Shaping a minibinder for a nitrite reductase small subunit

An arginine on a helix of the target offered a positive charge amid hydrophobic side chains and the exposed backbone of a strand. That target was the small subunit of nitrite reductase (NAD(P)H) from Verrucomicrobiota, and its partner was an 81-residue minibinder. All structures and outcomes here are a model's predictions, plausible but untested by experiment.

Target sequence: MKKVAQTPFNKICEMNDIPHNAGVCALVDGKQIALFRIGDENELYAISNYDPFSKANVISRGIVGTMGEIPKVASPIYKQQFNLTNGQCIDNPKVSIPTYPIREQGGVVYVSAIENC

Starting binder: EDEEEFLEEELEKYAQYFLQQNPESKFFKAIVEEEFLALIELVFKRRMDDEDEDPKRFIEKWIKQIKIDYKIQRPTENDEE

Here is the predicted structure of the unmutated complex.
């Protein structure tokens, strides 16, 4: 049985600090990470705050929505849409931005600055 | 123009406000400095767009979100009554 190395998580905030169906930004180990709390089940997503199309750290200010069951965020500058589960730009699949591990325990949100694969 | 100059003055006031709150905070420096430039660029692009949202109201909404970011980064220091 293979033991997986523990991914370092940082305590960021309480779940209720993140506005429902909206984004906030946290600085996690020197990286700007956009955090989203979405839907009736309070699904949490963490994605890079950097929008490569506008070259600005603004993803957390984007407009949240869904495409079917896929949660997405549209950048406020040029309206490019990113799939919150994997960071892929929906309208330009060759472009992706990093996503990050995010967890909730006891009403507290934890985020790792080590990218998902 | 007078509207564009007014918006730039309002953006400067908000940037100074955020920088004064905790000038040594890495979070404030990273967020405010970079988003200030993006806000200015957005204001210019809104003037090219026929869409109807008031640029001032949009900027005020964005600034409210930045205040939330500041609050979650400092949960124990901003408990005023």

The arginine, R61, formed salt bridges with E35 on the binder's second helix and D69 on its third. Each mutant was built on the best design so far and compared with it.

The first replacement was I66->Y in the third helix, where the isoleucine only grazed target R61. Predicted affinity fell. The mutant could not be placed reliably on the target, leaving the cause unclear, and I66 stayed.

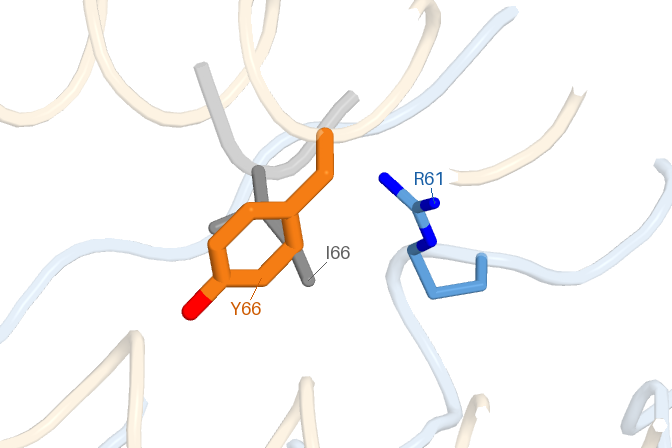
I66->Y beside target R61, with the old side chain gray, the new one orange and target residues blue. The close-ups each come from a single predicted structure, whose polar contacts are dashed; some don't hold up in repeat predictions, and the text doesn't count them.

The next mutant paired A30->N in the second helix with D69->I. A30 had no regular partner, while D69 packed against target V24 and C25, hydrogen-bonded to the C25 backbone and paired with R61. The mutant was expected to bind less well than the starting design and was dropped. Its pose was uncertain. Isoleucine cannot make aspartate's polar contacts, a plausible cost, though A30->N may have contributed.

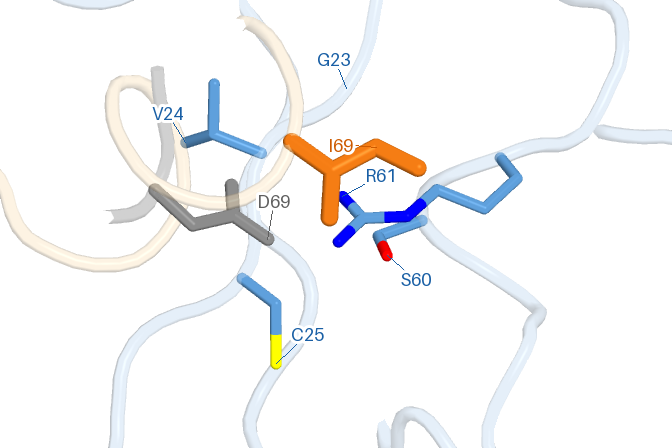
D69->I laid onto the earlier design's pose, with target G23, V24, C25, S60 and R61.

I31->P changed a second-helix residue that lightly touched target Q32 and R61. The modelled grip was looser, so I31 remained. No dependable pose emerged, but proline lacks a backbone amide hydrogen and may have disturbed the helix here.

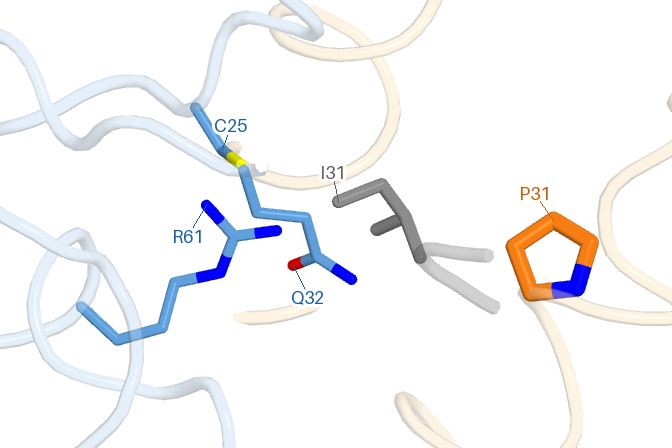
I31->P near target C25, Q32 and R61.

K45->W and W62->A came together. The loop lysine had rested against target Y78, and the third-helix tryptophan against V58, R61, P76 and I77. The computed effect on affinity was detrimental, and neither was kept. With no trustworthy pose, the shrinking of a broad packing side chain could not be separated from the added bulk in the loop.

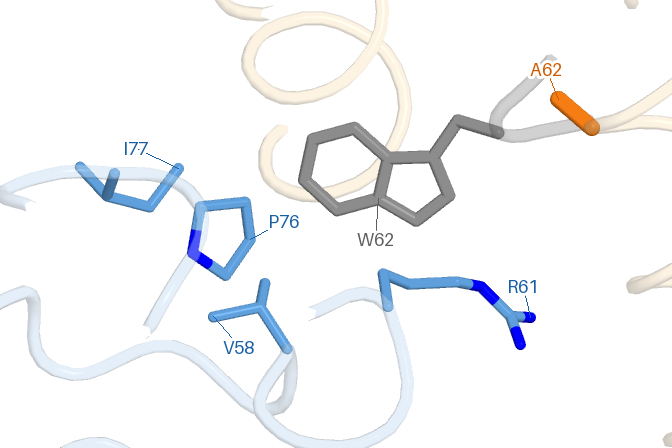
W62->A with target V58, R61, P76 and I77.

Q73->I replaced a third-helix glutamine that brushed target A26 and L27. Binding was predicted to weaken, and the replacement was discarded. The new contacts could not be established, though a nonpolar, branched side chain may have been a poor match for the strand's polar backbone.

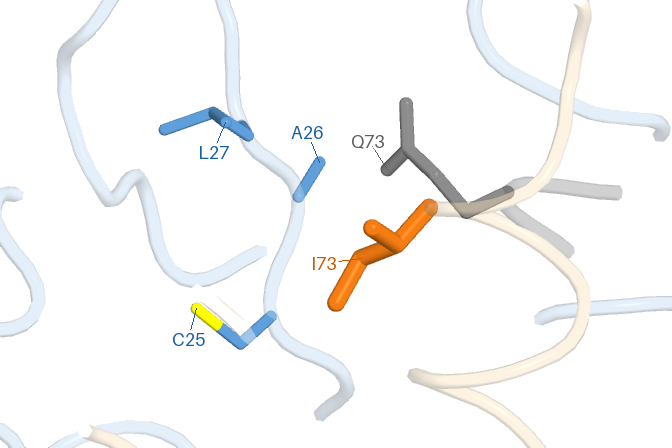
Q73->I beside target C25, A26 and L27.

W62->L returned to the tryptophan covering target V58, R61, P76 and I77. It brought no appreciable shift in predicted binding, and W62 stayed. Leucine may have supplied enough hydrophobic surface to stand in for the ring, but the pose was too uncertain to tell.

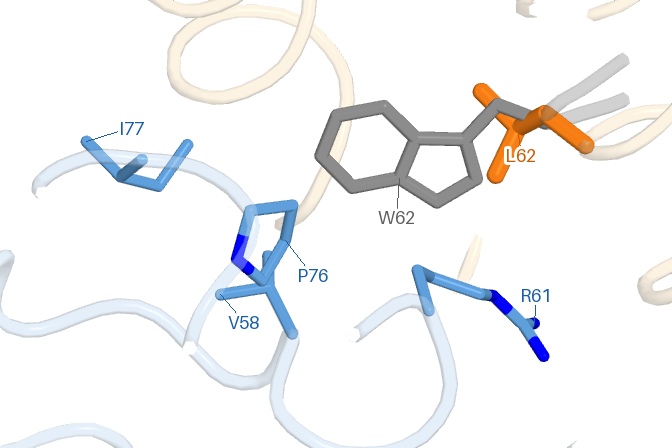
W62->L with target V58, R61, P76 and I77.

Q73->N and T76->I both altered the third helix, where Q73 just reached target A26 and L27 and T76 had no consistent contact. Predicted affinity rose, and this became the best design so far. N73 hydrogen-bonded to the backbone of target C25 and L27, while I76 found no steady partner. The shorter amide probably fitted the strand better, although neither replacement was tested alone.

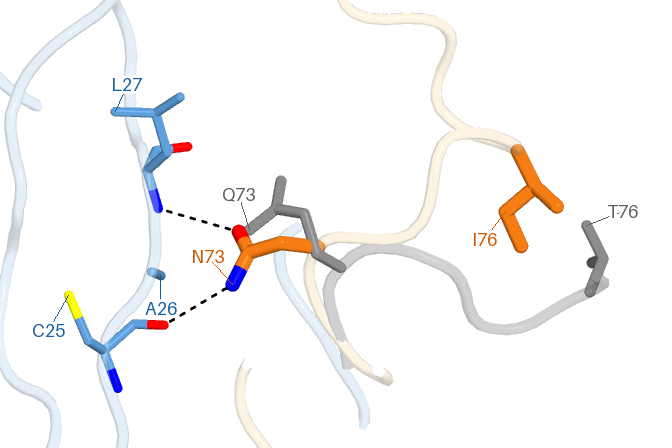
Q73->N and T76->I near target C25, A26 and L27.

K71->L and I72->Y changed neighbors on the same helix. In the updated design, K71 formed a salt bridge with target D17, and I72 nestled against C13, D17 and V24. The mutant was expected to fall far short in binding and was set aside. It had no well-defined pose. The lost charge pair, crowding by tyrosine, or both could have been responsible.

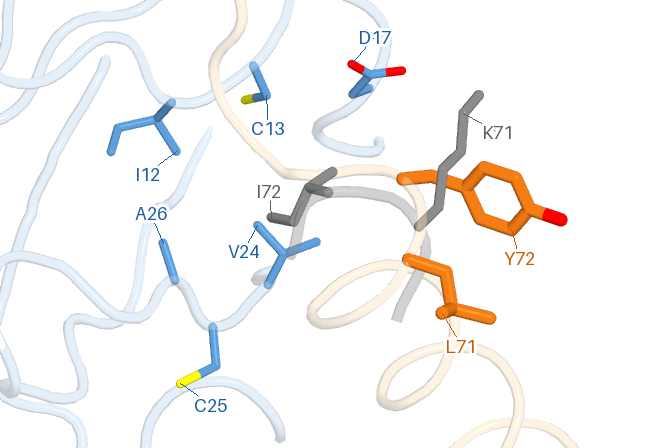
I72->Y and K71->L laid onto the earlier design's pose, with target I12, C13, D17, V24, C25 and A26.

D69->Y replaced the aspartate that touched target C25, hydrogen-bonded to its backbone and paired with R61. The predicted grip was much looser, so D69 was retained. No convincing pose was found. Tyrosine, like isoleucine earlier, removed a compact negative group, which suggested that the spot between strand and arginine suited a small acid.

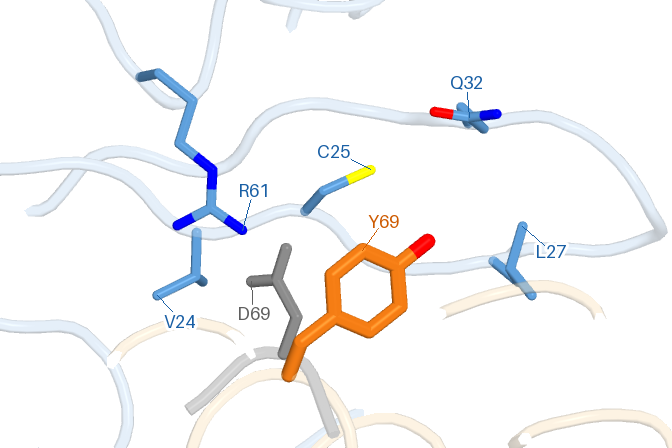
D69->Y among target V24, C25, L27, Q32 and R61.

E34->L swapped out a second-helix glutamate that hydrogen-bonded to target N57. The effect on modelled affinity was unfavorable, and E34 stayed. The mutant's placement was unresolved, but leucine's side chain cannot form hydrogen bonds, which may explain the loss.

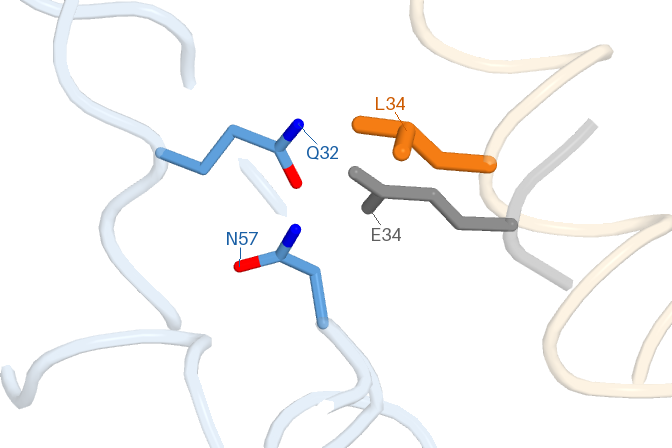
E34->L beside target Q32 and N57.

P75->K and D79->N changed two residues late in the third helix, neither in steady contact with the target. Binding was predicted to strengthen, and both were carried forward. K75 formed a salt bridge with target D17, N79 skimmed K11, and binder I76 now packed against target I12 and A26. The new charge pair, or a more regular helix without proline, might have helped, though the two replacements were not tested separately.

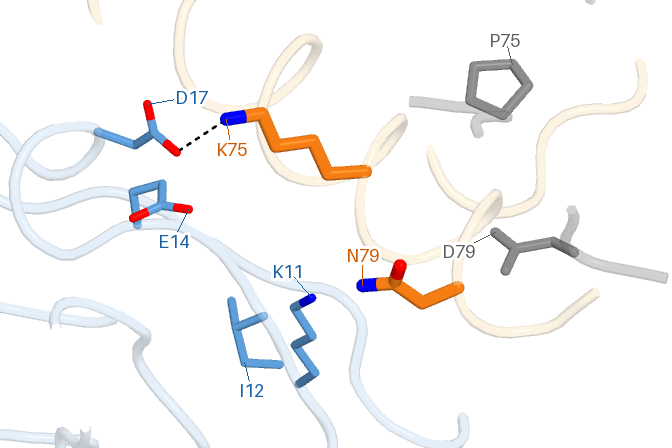
P75->K and D79->N with target K11, I12, E14 and D17, the old binder laid onto the new pose.

A30->R enlarged an alanine that by then lay against target L27 and hydrogen-bonded through its backbone to Q32. Computed binding hardly shifted, and A30 remained. The arginine made only glancing contact with those residues, so its extra length and charge apparently found little use.

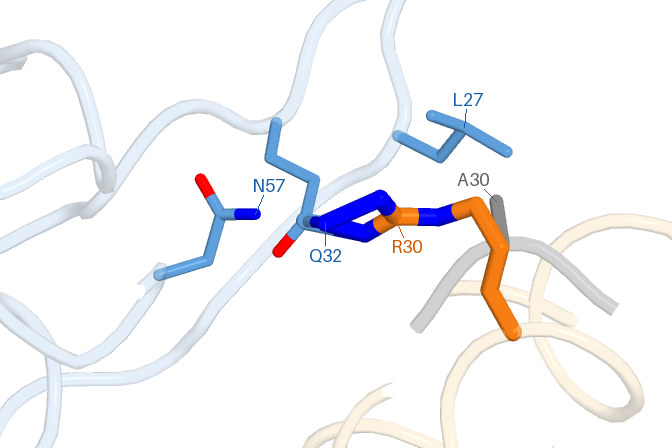
A30->R near target L27, Q32 and N57.

L42->N replaced a second-helix leucine that leaned on target I77. Predicted affinity rose sharply, making this the best design so far. N42 still packed against I77 and added a hydrogen bond to the backbone of target P76, while binder N73 lost its packing against target A26. Asparagine probably suited this loop because it could satisfy a backbone polar group while staying close to the isoleucine.

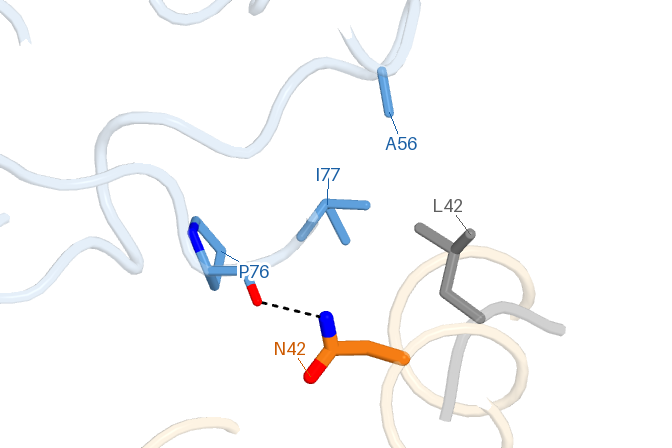
L42->N with target A56, P76 and I77.

A38->P altered a second-helix alanine that scarcely reached target V58. The mutant was expected to surpass the best design so far in binding, and it was adopted. P38 packed against target A56. The backbone of binder A30 gained a hydrogen bond to target Q32, and E34 traded its side-chain bond to target N57 for bonds through its own backbone. Meanwhile, N42 lost its contacts with target P76 and I77. Proline may have reseated the helix in a way that outweighed those losses.

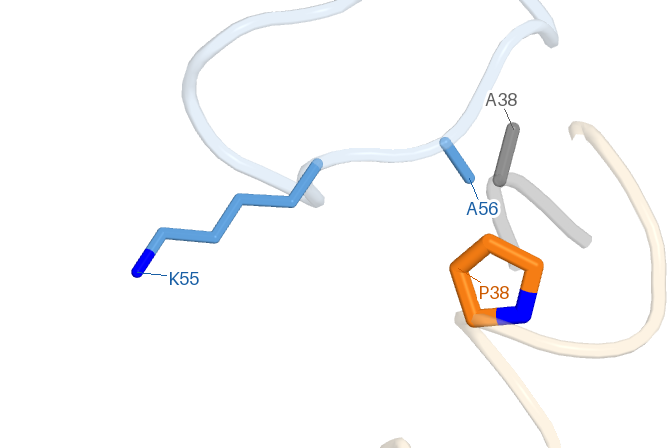
A38->P beside target K55 and A56, the old binder laid onto the new pose.

E34->D was combined with K61->R in the binder's third helix. E34 hydrogen-bonded to target Q32 and held N57 through packing and backbone bonds, whereas K61 had no stable contact. The modelled grip was far looser, and both were rejected. D34 only grazed Q32 and N57, and the bond from binder A30 to Q32 disappeared. The new arginine did hydrogen-bond to the backbone of target R61, and packing shifted elsewhere. Aspartate may have been too short, though its effect was not isolated.

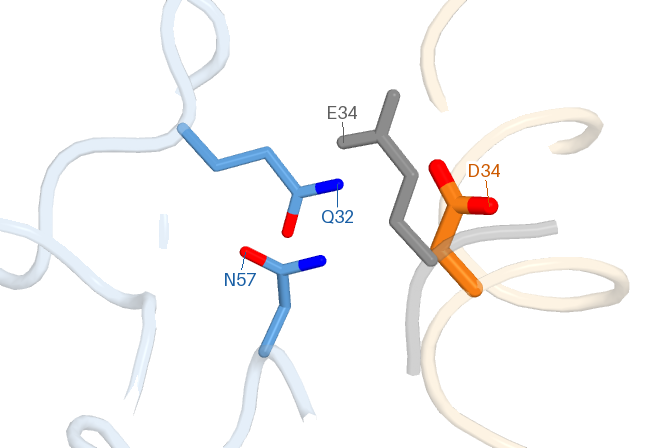
E34->D beside target Q32 and N57.

F27->E and Y70->A removed two aromatic rings. F27, in the second helix, had rested on target C25, while Y70, in the third, had no lasting target contact. The predicted effect on affinity was strongly detrimental, and neither was kept. Neither new residue engaged the target, and the pose shifted. Binder E4 reached target Y78 and E8 met S54 and K55, while A30 and E34 lost bonds to Q32 and N57. Lost hydrophobic contact or altered packing within the binder could have caused the move.

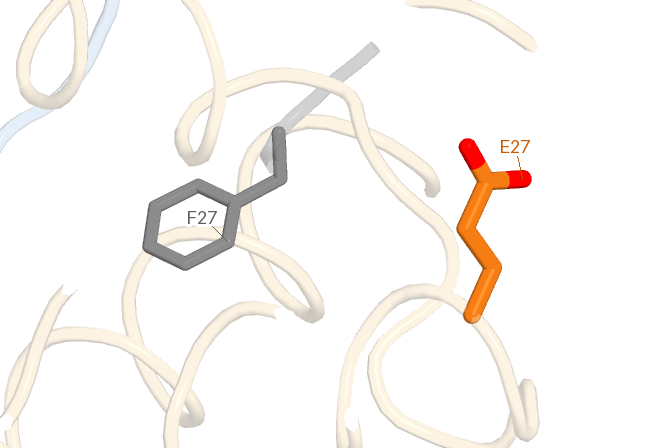
F27->E with the old binder laid onto the new pose and no target residue close enough to draw.

I31->V and I66->S trimmed two isoleucines at the fringe of target R61, with I31 also brushing Q32. Binding was predicted to weaken greatly, so both isoleucines stayed. S66 hydrogen-bonded to R61, but V31 made no regular contact. Despite some gains elsewhere, binder A30 and E34 lost bonds to target Q32 and N57, and binder R46 approached the like-charged target K79. One or both isoleucines may have helped position the helices.

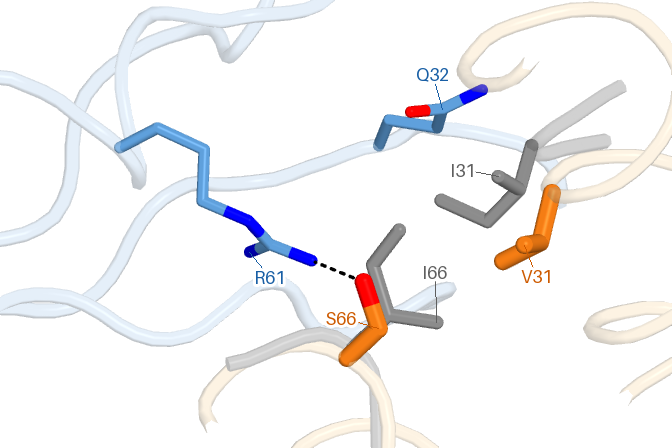
I66->S and I31->V near target Q32 and R61.

I31->V was then paired with E35->I. Whereas I31 touched the target only lightly, E35 packed against N57 and V58 and formed a salt bridge with R61. The result was a steep decline in computed binding, and the pair was dropped. V31 again lacked a steady partner, and I35 merely skirted target Q32, N49, N57, V58 and R61. Binder Q65 gained a bond to the target G23 backbone, but A30 and E34 lost their backbone bonds. Losing the salt bridge probably hurt, though valine, present in both of these mutants, may also have mattered.

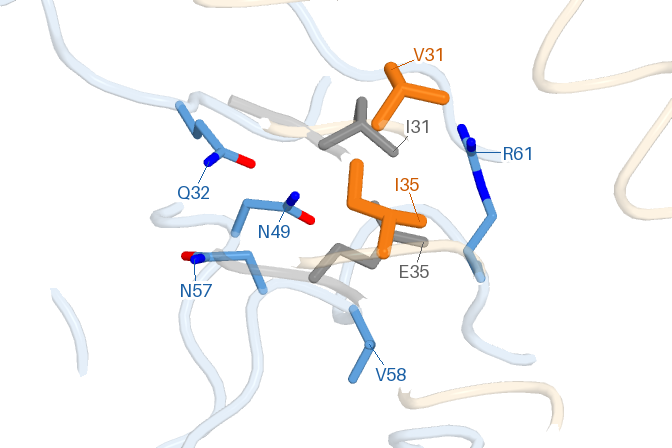
E35->I and I31->V with target Q32, N49, N57, V58 and R61.

The best design overall carried A38->P, L42->N, Q73->N, P75->K, T76->I and D79->N. It was predicted to bind far better than the start, with a confidently modelled interface.

Final binder: EDEEEFLEEELEKYAQYFLQQNPESKFFKAIVEEEFLPLIENVFKRRMDDEDEDPKRFIEKWIKQIKIDYKINRKIENNEE

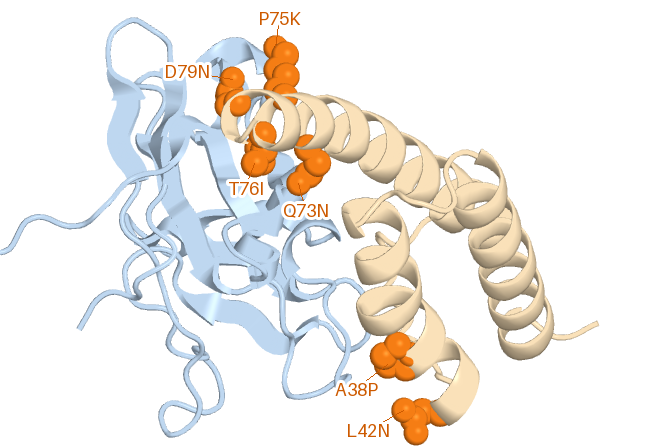
The final complex, with the target pale blue, the binder pale orange and side chains that differ from the start as orange spheres.

The predictions favored a binder that met target R61 with acids at positions 35 and 69 and offered hydrogen bonds to exposed target backbone. Short polar side chains suited the strand, with D69 bonding to target C25 and N73 to C25 and L27. Glutamate at binder position 34 served target Q32 and N57, proline at 38 fitted against A56, and lysine at 75 complemented D17. Asparagine at 42 gave a large predicted gain, although its contacts did not survive the arrival of P38.

Around those polar contacts, the favored design placed hydrophobic side chains: F27 on target C25, I72 on C13 and V24, I76 on I12 and A26, and W62 on V58 and I77, with leucine tolerated at 62. The predictions argued against exchanging the interface acids for hydrophobic residues, and against proline at 31, tyrosine at 66 or isoleucine at 73. More tentatively, because these came in pairs, they discouraged shortening E34 or I31, charging position 27 and enlarging I72.